# Mutating a minibinder against a 3-hydroxyanthranilate 3,4-dioxygenase-like protein

Target sequence: ELLKETPFPLNSTTVMEPFSFQGWLSDHRGEIKQKKSLSMFGDNFETEVIAYGPGTTEKSKKNSDIWIWQLEGTSTVTMDGKTLTLSAGDSLLVRAQSMYCWKRAEECVALCIAQDPKRKQPYT

Starting binder: SEERESVLRLYRFLRDVVREEGEKRGKERLAREIAEELERAYREKEDVEEAKRDIIEIAKRAAQELKR

This is the structural model for those sequences.
Amino acid sequence: ELLKETPFPLNSTTVMEPFSFQGWLSDHRGEIKQKKSLSMFGDNFETEVIAYGPGTTEKSKKNSDIWIWQLEGTSTVTMDGKTLTLSAGDSLLVRAQSMYCWKRAEECVALCIAQDPKRKQPYT
Amino acid sequence: SEERESVLRLYRFLRDVVREEGEKRGKERLAREIAEELERAYREKEDVEEAKRDIIEIAKRAAQELKR
């Protein structure tokens, strides 16, 4: 039986062009903007890396700590009535079970990294 | 293994992000040093969860150091 191909062999010495973050971002900016987010990594693993574009995440709670790294543009995170503004370069740890709202400006690109992905219970 | 491949992919993604943030901020040498730390965390930890945890913690520190 032929193995299912992955987009990239992990042991290759070839340049990882589709997995270059800037290359991937260039190819997916429209999709991130349209869908508000796009998983970059990890349907079957405990770690998930998601790129987020402009939009709003309303009243969200995750089962794991999530870490947000604001890479382009700005966003705001509101927790317990307090609002934090993230500018490019800023990062924020949102503890598991915290209720938060996350509003992302039009030119936002941020990474969200979670351990214990939402395979257990997706949060809408 | 598939689990070990996931650690490699996480390392490569975060290495690339760190490198690119370093270029944006004029801190290419610091970004290279952090990328070497990421590589060591990938290579030196056999346990998958420990490797992922270390890689993510290095990236968290990188975000702060590159911002300065």

Every structure and outcome here is computed rather than measured.

## F to Y at position 13, R to P at 25, A to G at 59, K to V at 60

Q: How do these binder mutations compare with the incumbent, the best design so far?

A: The variant ranks far lower, with no reliable placement. Binder F13 originally lies against target F19, M40 and F41, where a hydroxyl may be unwelcome. Proline and glycine can also destabilize helices, so blame cannot be assigned.

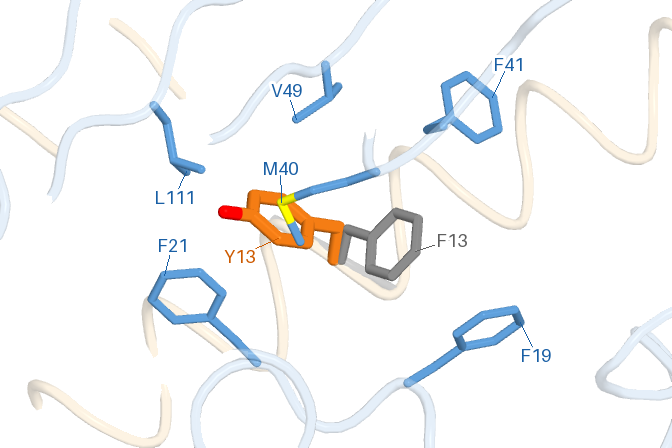
F to Y at position 13, overlaid on the earlier pose near target F19, M40 and F41 (old side chain gray, new orange, target blue). Only one of the repeated predictions is pictured each time, with dashes for its possible hydrogen bonds; the description keeps to bonds found in a majority of the models.

## E to M at position 2, R to W at 9, D to L at 16, R to H at 25

Q: What follows from these first-helix mutations?

A: A predicted loss. The binder shifts, position 9 trades target F41 for T6 and F8, and position 25 loses its hydrogen bond to the target's A88 backbone. Their effects are not separable.

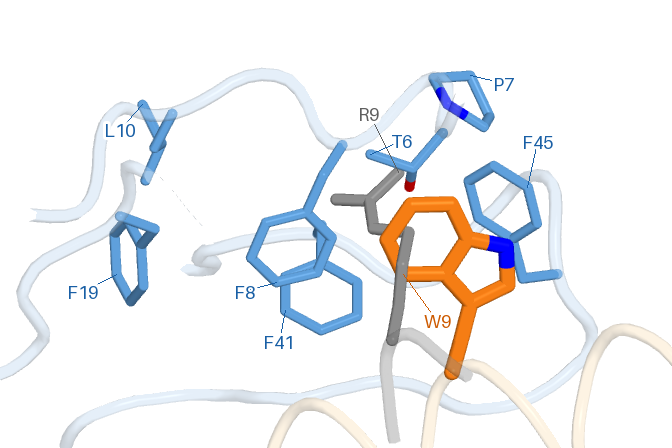
R to W at position 9, with target T6, F8 and F41.

## S to D at position 6

Q: Does an acid here matter?

A: The ranking hardly moves, and the incumbent stays. Serine grazes target F41, whereas aspartate rests on F45, while binder V17 leaves target L111.

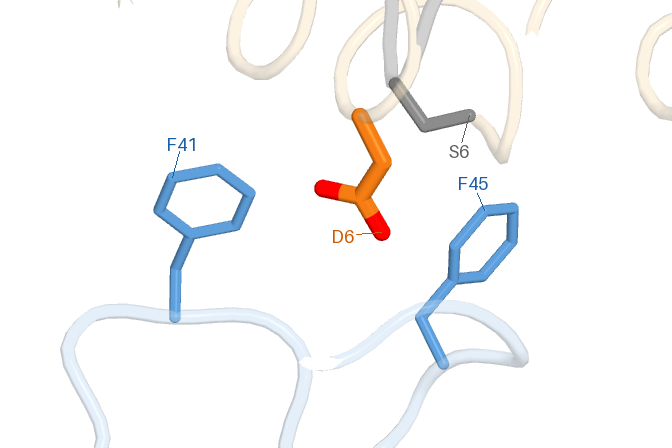
S to D at position 6, with target F41 and F45.

## A to Q at position 63

Q: What does a longer side chain do on the third helix?

A: It brings a large predicted loss, with no dependable pose. Alanine sits against target W67 and W69, which probably leave too little room for glutamine.

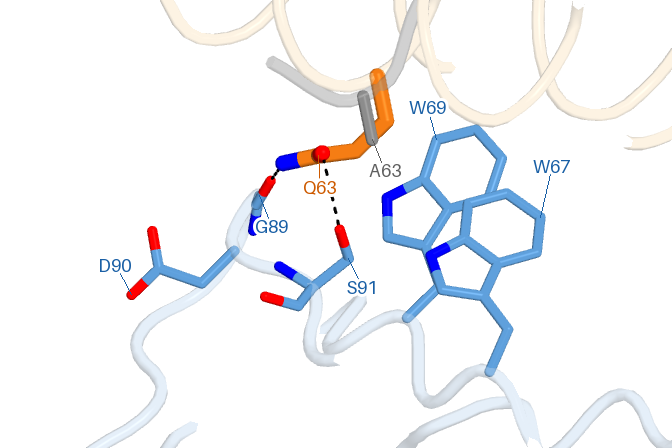
A to Q at position 63, with target W67 and W69.

## R to Y at position 9, Y to V at 11

Q: What happens when the first helix gains one tyrosine and gives up another?

A: The modelled interaction gets stronger, making this the incumbent. Binder Y9 keeps target F41 and adds F19, plausibly suiting these aromatic neighbors. Binder D16 gains a hydrogen bond to the target's F21 backbone. Position 11 makes no steady contact either way, but could contribute indirectly.

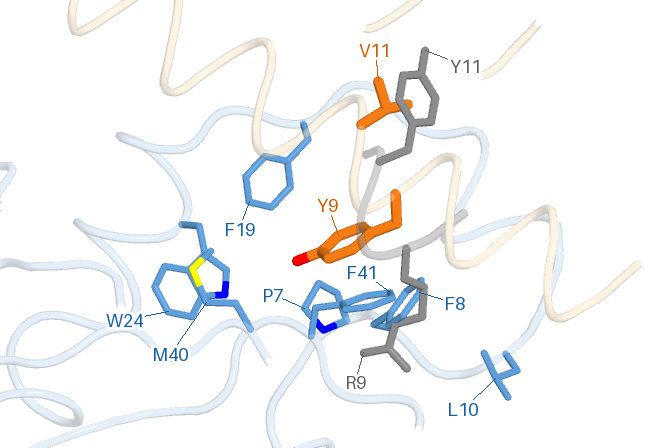
R to Y at position 9 and Y to V at 11, with target F19 and F41.

## F to M at position 13

Q: How does a flexible chain compare with a ring?

A: It is predicted to bind more tightly, and is carried forward. Methionine retains target F19, M40 and V49 but gives up F21 and L111. Contacts alone do not explain the gain; perhaps the slimmer chain fits more easily.

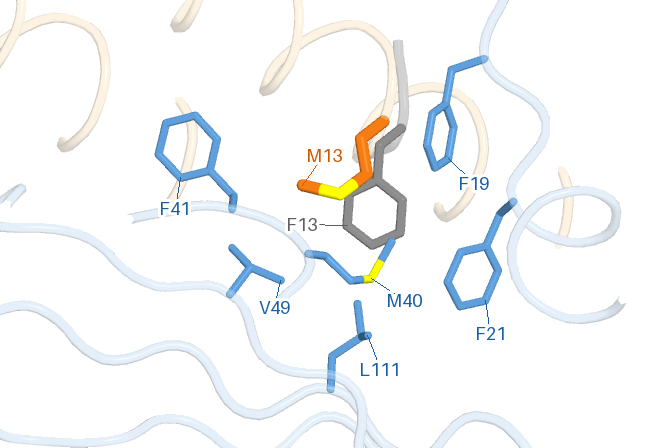
F to M at position 13, with target F19, F21, M40, V49 and L111.

## Y to N at position 9, A to L at 59, A to L at 63, Q to T at 64

Q: How does this redistribution of bulk fare?

A: It ranks much lower, and its placement is uncertain. Asparagine removes the ring touching target V15, F19 and F41, while leucines replace alanines beside target W69. Lost packing and crowding are both plausible.

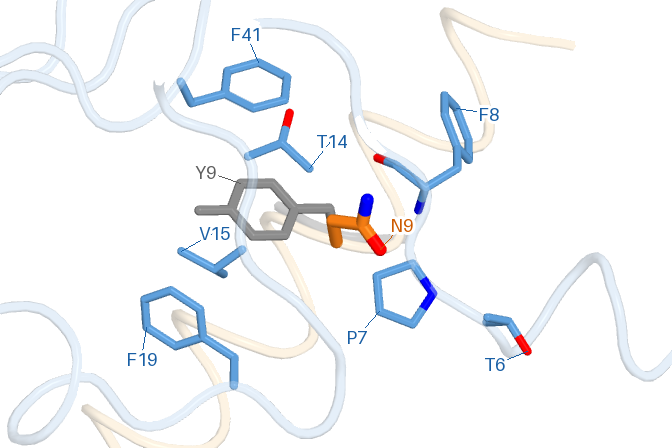
Y to N at position 9, overlaid on the earlier pose near target V15, F19 and F41.

## E to M at position 21, K to Y at 52, K to D at 60, K to R at 67

Q: What comes of replacing these charged residues?

A: The modelled interaction gets much weaker. Binder Y52 hydrogen-bonds to the target's Q115 backbone, and binder D60 to target W67 and S91. However, position 21 leaves target W69 and L71 as the pose shifts. New bonds do not guarantee a gain.

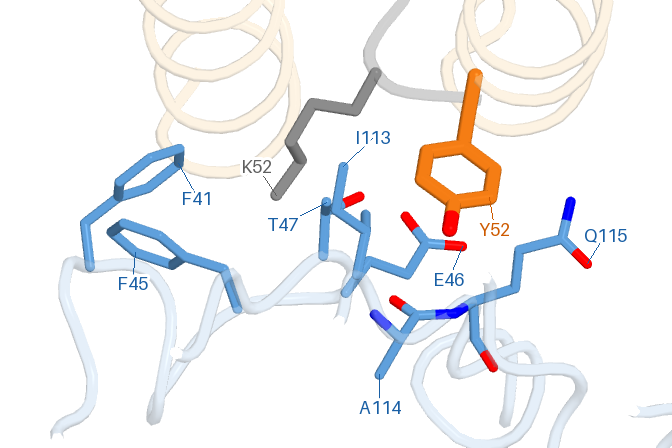
K to Y at position 52, with target T47, I113 and Q115.

## M to Y at position 13, K to S at 67

Q: What do these hydroxyl-bearing residues do?

A: They produce a large predicted loss and no trustworthy pose. Serine cannot replace lysine's salt bridge to target D90, and tyrosine may crowd the hydrophobic site around target M40. Neither is tested alone.

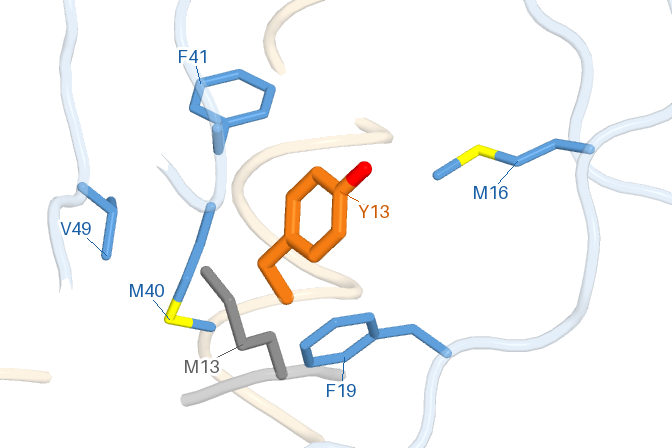
M to Y at position 13, with target F19, M40 and V49.

## E to R at position 2, S to E at 6, M to V at 13, K to M at 60

Q: Where does this combination rank?

A: Higher, and it becomes the incumbent. Previously without steady contact, position 2 forms a salt bridge with target E1 and hydrogen-bonds to N44. Binder E6 bonds to target T47 and the E46 backbone, where serine merely touched F41. In the shifted pose, binder V13 meets target F8, M40 and F41, while position 60 stays on W67. Longer polar side chains may anchor the helix's beginning, but the credit belongs to the set.

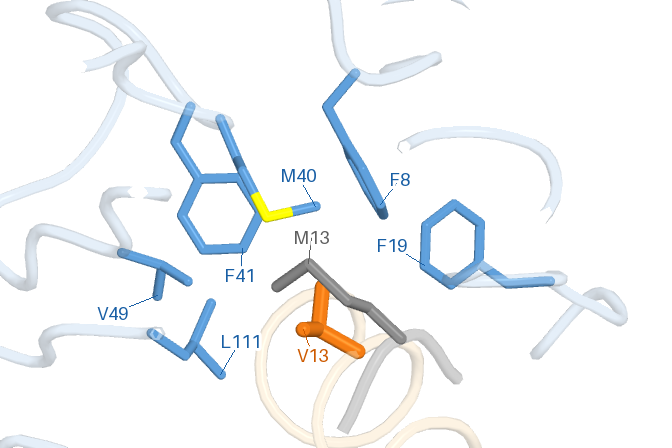
M to V at position 13, with target F8, F19, M40 and F41.

## R to H at position 2, K to E at 24, R to I at 53, A to E at 63

Q: How does a more acidic binder fare?

A: It is predicted to bind far more weakly. Position 2 loses its contacts, and position 63 leaves target W67 and W69. Position 24 exchanges a bond to the target's L71 backbone for possible repulsion near target E46.

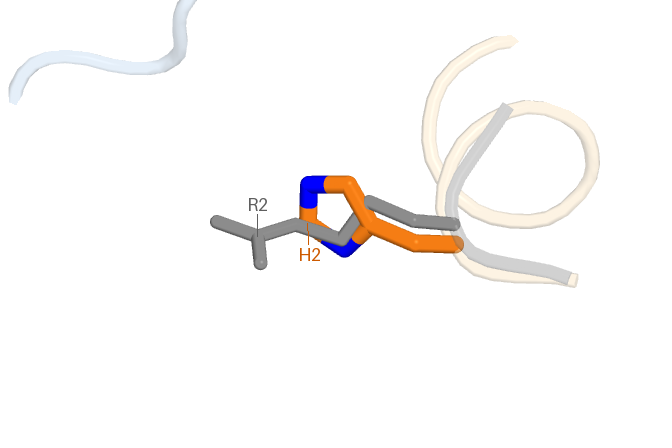
R to H at position 2, with the old binder overlaid on the new pose and no target residue close enough to draw.

## E to Y at position 5, L to F at 8, V to P at 11, K to R at 67

Q: What do added rings and an arginine bring?

A: A large predicted loss. Binder Y5 adds target F8 and P9, and R67 preserves the salt bridge, but position 8 leaves target T14 and V15. Binder E6 loses a bond to target T47. Proline may distort the helix, although it is not isolated.

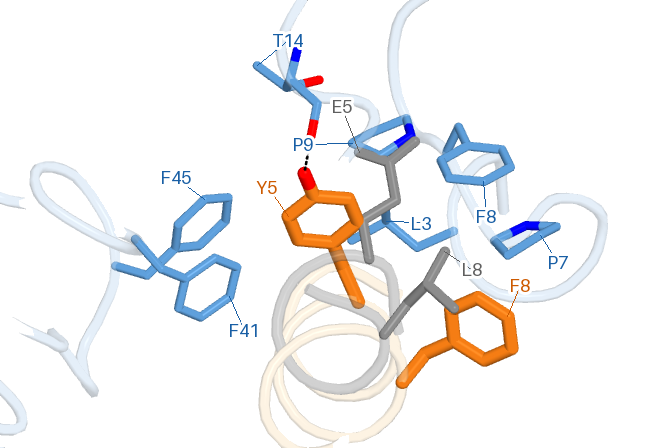
E to Y at position 5 and L to F at 8, with target P7, F8, P9, T14 and F45.

## R to Q at position 15

Q: What does a shorter, neutral residue do here?

A: The modelled interaction weakens. Arginine lies along target M16 and hydrogen-bonds to the E17 backbone. Glutamine does neither, suggesting that arginine's reach matters.

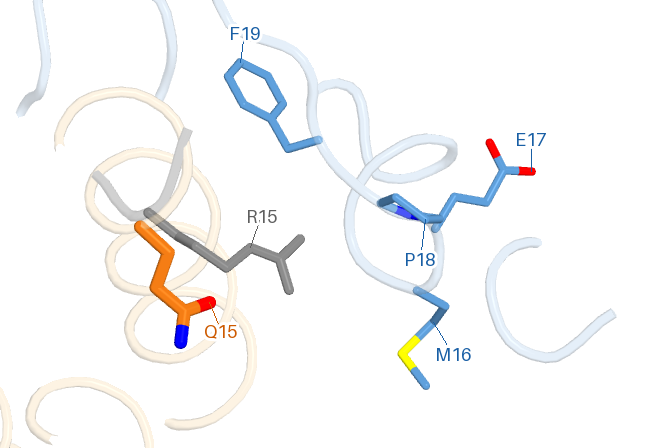
R to Q at position 15, with target M16 and E17.

## E to L at position 21, Q to R at 64

Q: How do leucine and arginine compare with the incumbent's residues?

A: The variant ranks far lower. Position 21 keeps target W69 but loses L71, and binder K24 loses its backbone bond to that residue. Position 64 has no steady contact before or after. A hydrophobic neighborhood does not automatically reward leucine.

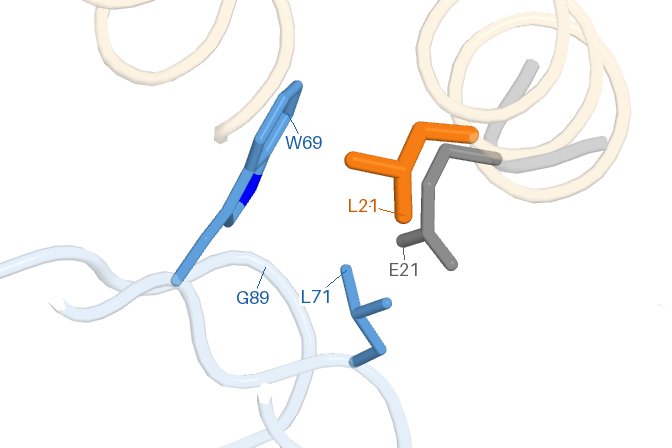
E to L at position 21, with target W69 and L71.

## E to Q at position 39

Q: Does this second-helix charge matter?

A: The prediction is essentially unchanged, so the incumbent remains. Both residues only brush target M16, consistent with a peripheral position.

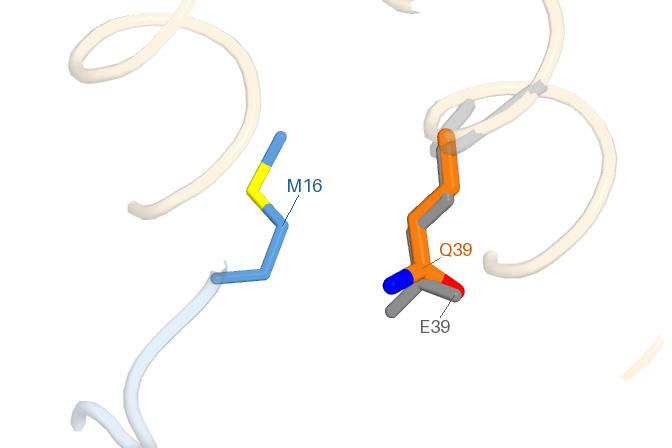
E to Q at position 39, with target M16.

## V to Y at position 11, R to E at 12, R to A at 15, D to S at 16

Q: What follows from rewriting the middle of the first helix?

A: Predicted binding is much weaker. Binder S16 bonds to the target backbone at F19 and F21, but the arginines' bonds to the target's P9 and E17 backbone disappear. Losing R15 probably contributes, given its earlier solo test.

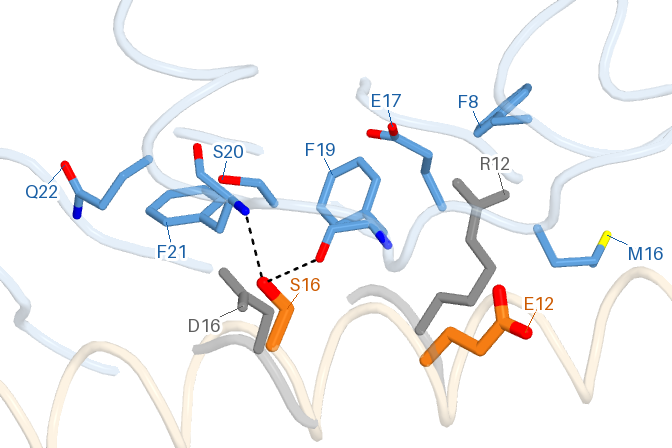
D to S at position 16 and R to E at 12, with target F8, F19 and F21.

## E to D at position 6, K to F at 67

Q: How do a shorter acid and an aromatic ring fare?

A: They rank far lower. Binder D6 keeps the bond to the target's E46 backbone but no longer reaches T47. Binder F67 gains target W69 while giving up the D90 salt bridge. Either loss could matter.

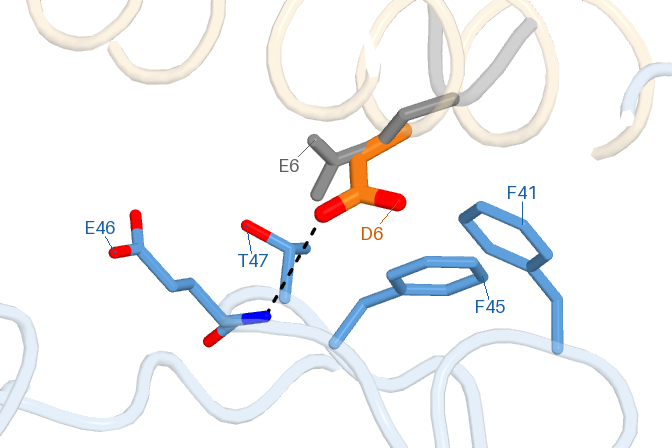
E to D at position 6, with target F45, E46 and T47.

## R to M at position 12, R to H at 25

Q: What happens without these arginines?

A: The variant ranks about level, and the incumbent stays. Bonds to the target's P9 and A88 backbone vanish, while binder M12 adds packing against target E17 and F19, perhaps compensating.

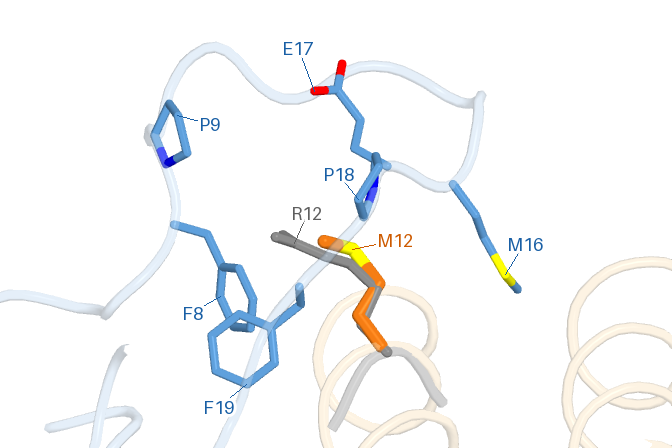
R to M at position 12, with target F8, P9, E17 and F19.

## R to V at position 2, E to F at 21

Q: What does this hydrophobic pair do?

A: It yields a predicted loss. Binder V2 keeps target F45 but cannot make arginine's polar bonds to E1 and N44. Binder F21 retains target W69 and L71, yet binder K24 again loses its backbone bond. Both mutations may contribute.

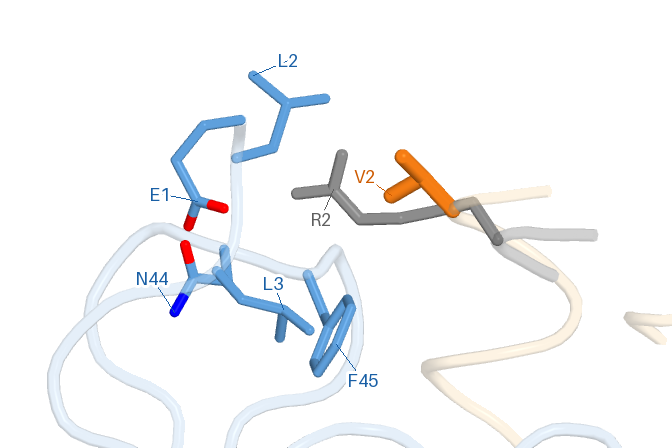
R to V at position 2, with target E1, N44 and F45.

## What this target wants

The best design carries R2, E6, Y9, V11, V13 and M60. It ranks far above the start, with a confidently predicted interface.

Final binder: SREREEVLYLVRVLRDVVREEGEKRGKERLAREIAEELERAYREKEDVEEAKRDIIEIAMRAAQELKR

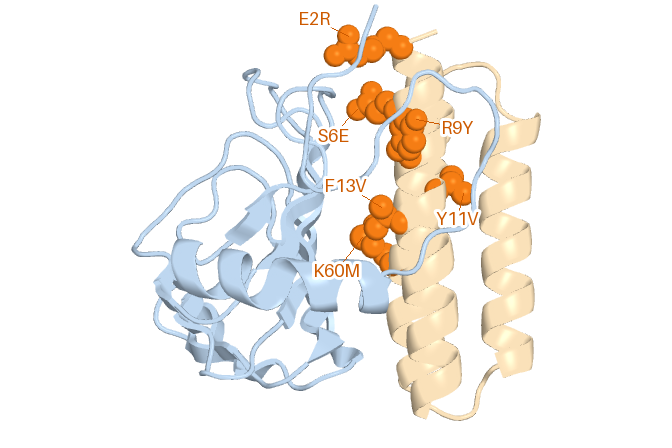
The final complex, with target pale blue, binder pale orange and mutated side chains as orange spheres.

The predictions favor a first helix with hydrophobic residues facing the target's aromatic patches: Y9 and a modest nonpolar residue at 13 near target F8 and F41, and V17 and V18 near target W69. They also favor long polar residues around this core. Binder R15 has direct support, while the evidence for R2, E6 and E21 comes from combined mutations.

On the third helix, the predictions favor alanine at 63 against target W67 and W69, and probably lysine at 67 beside target D90. They disfavor enlarging position 63 or shortening position 15. Tyrosine at 13 and prolines within the first helix also look best avoided, though neither is tested alone.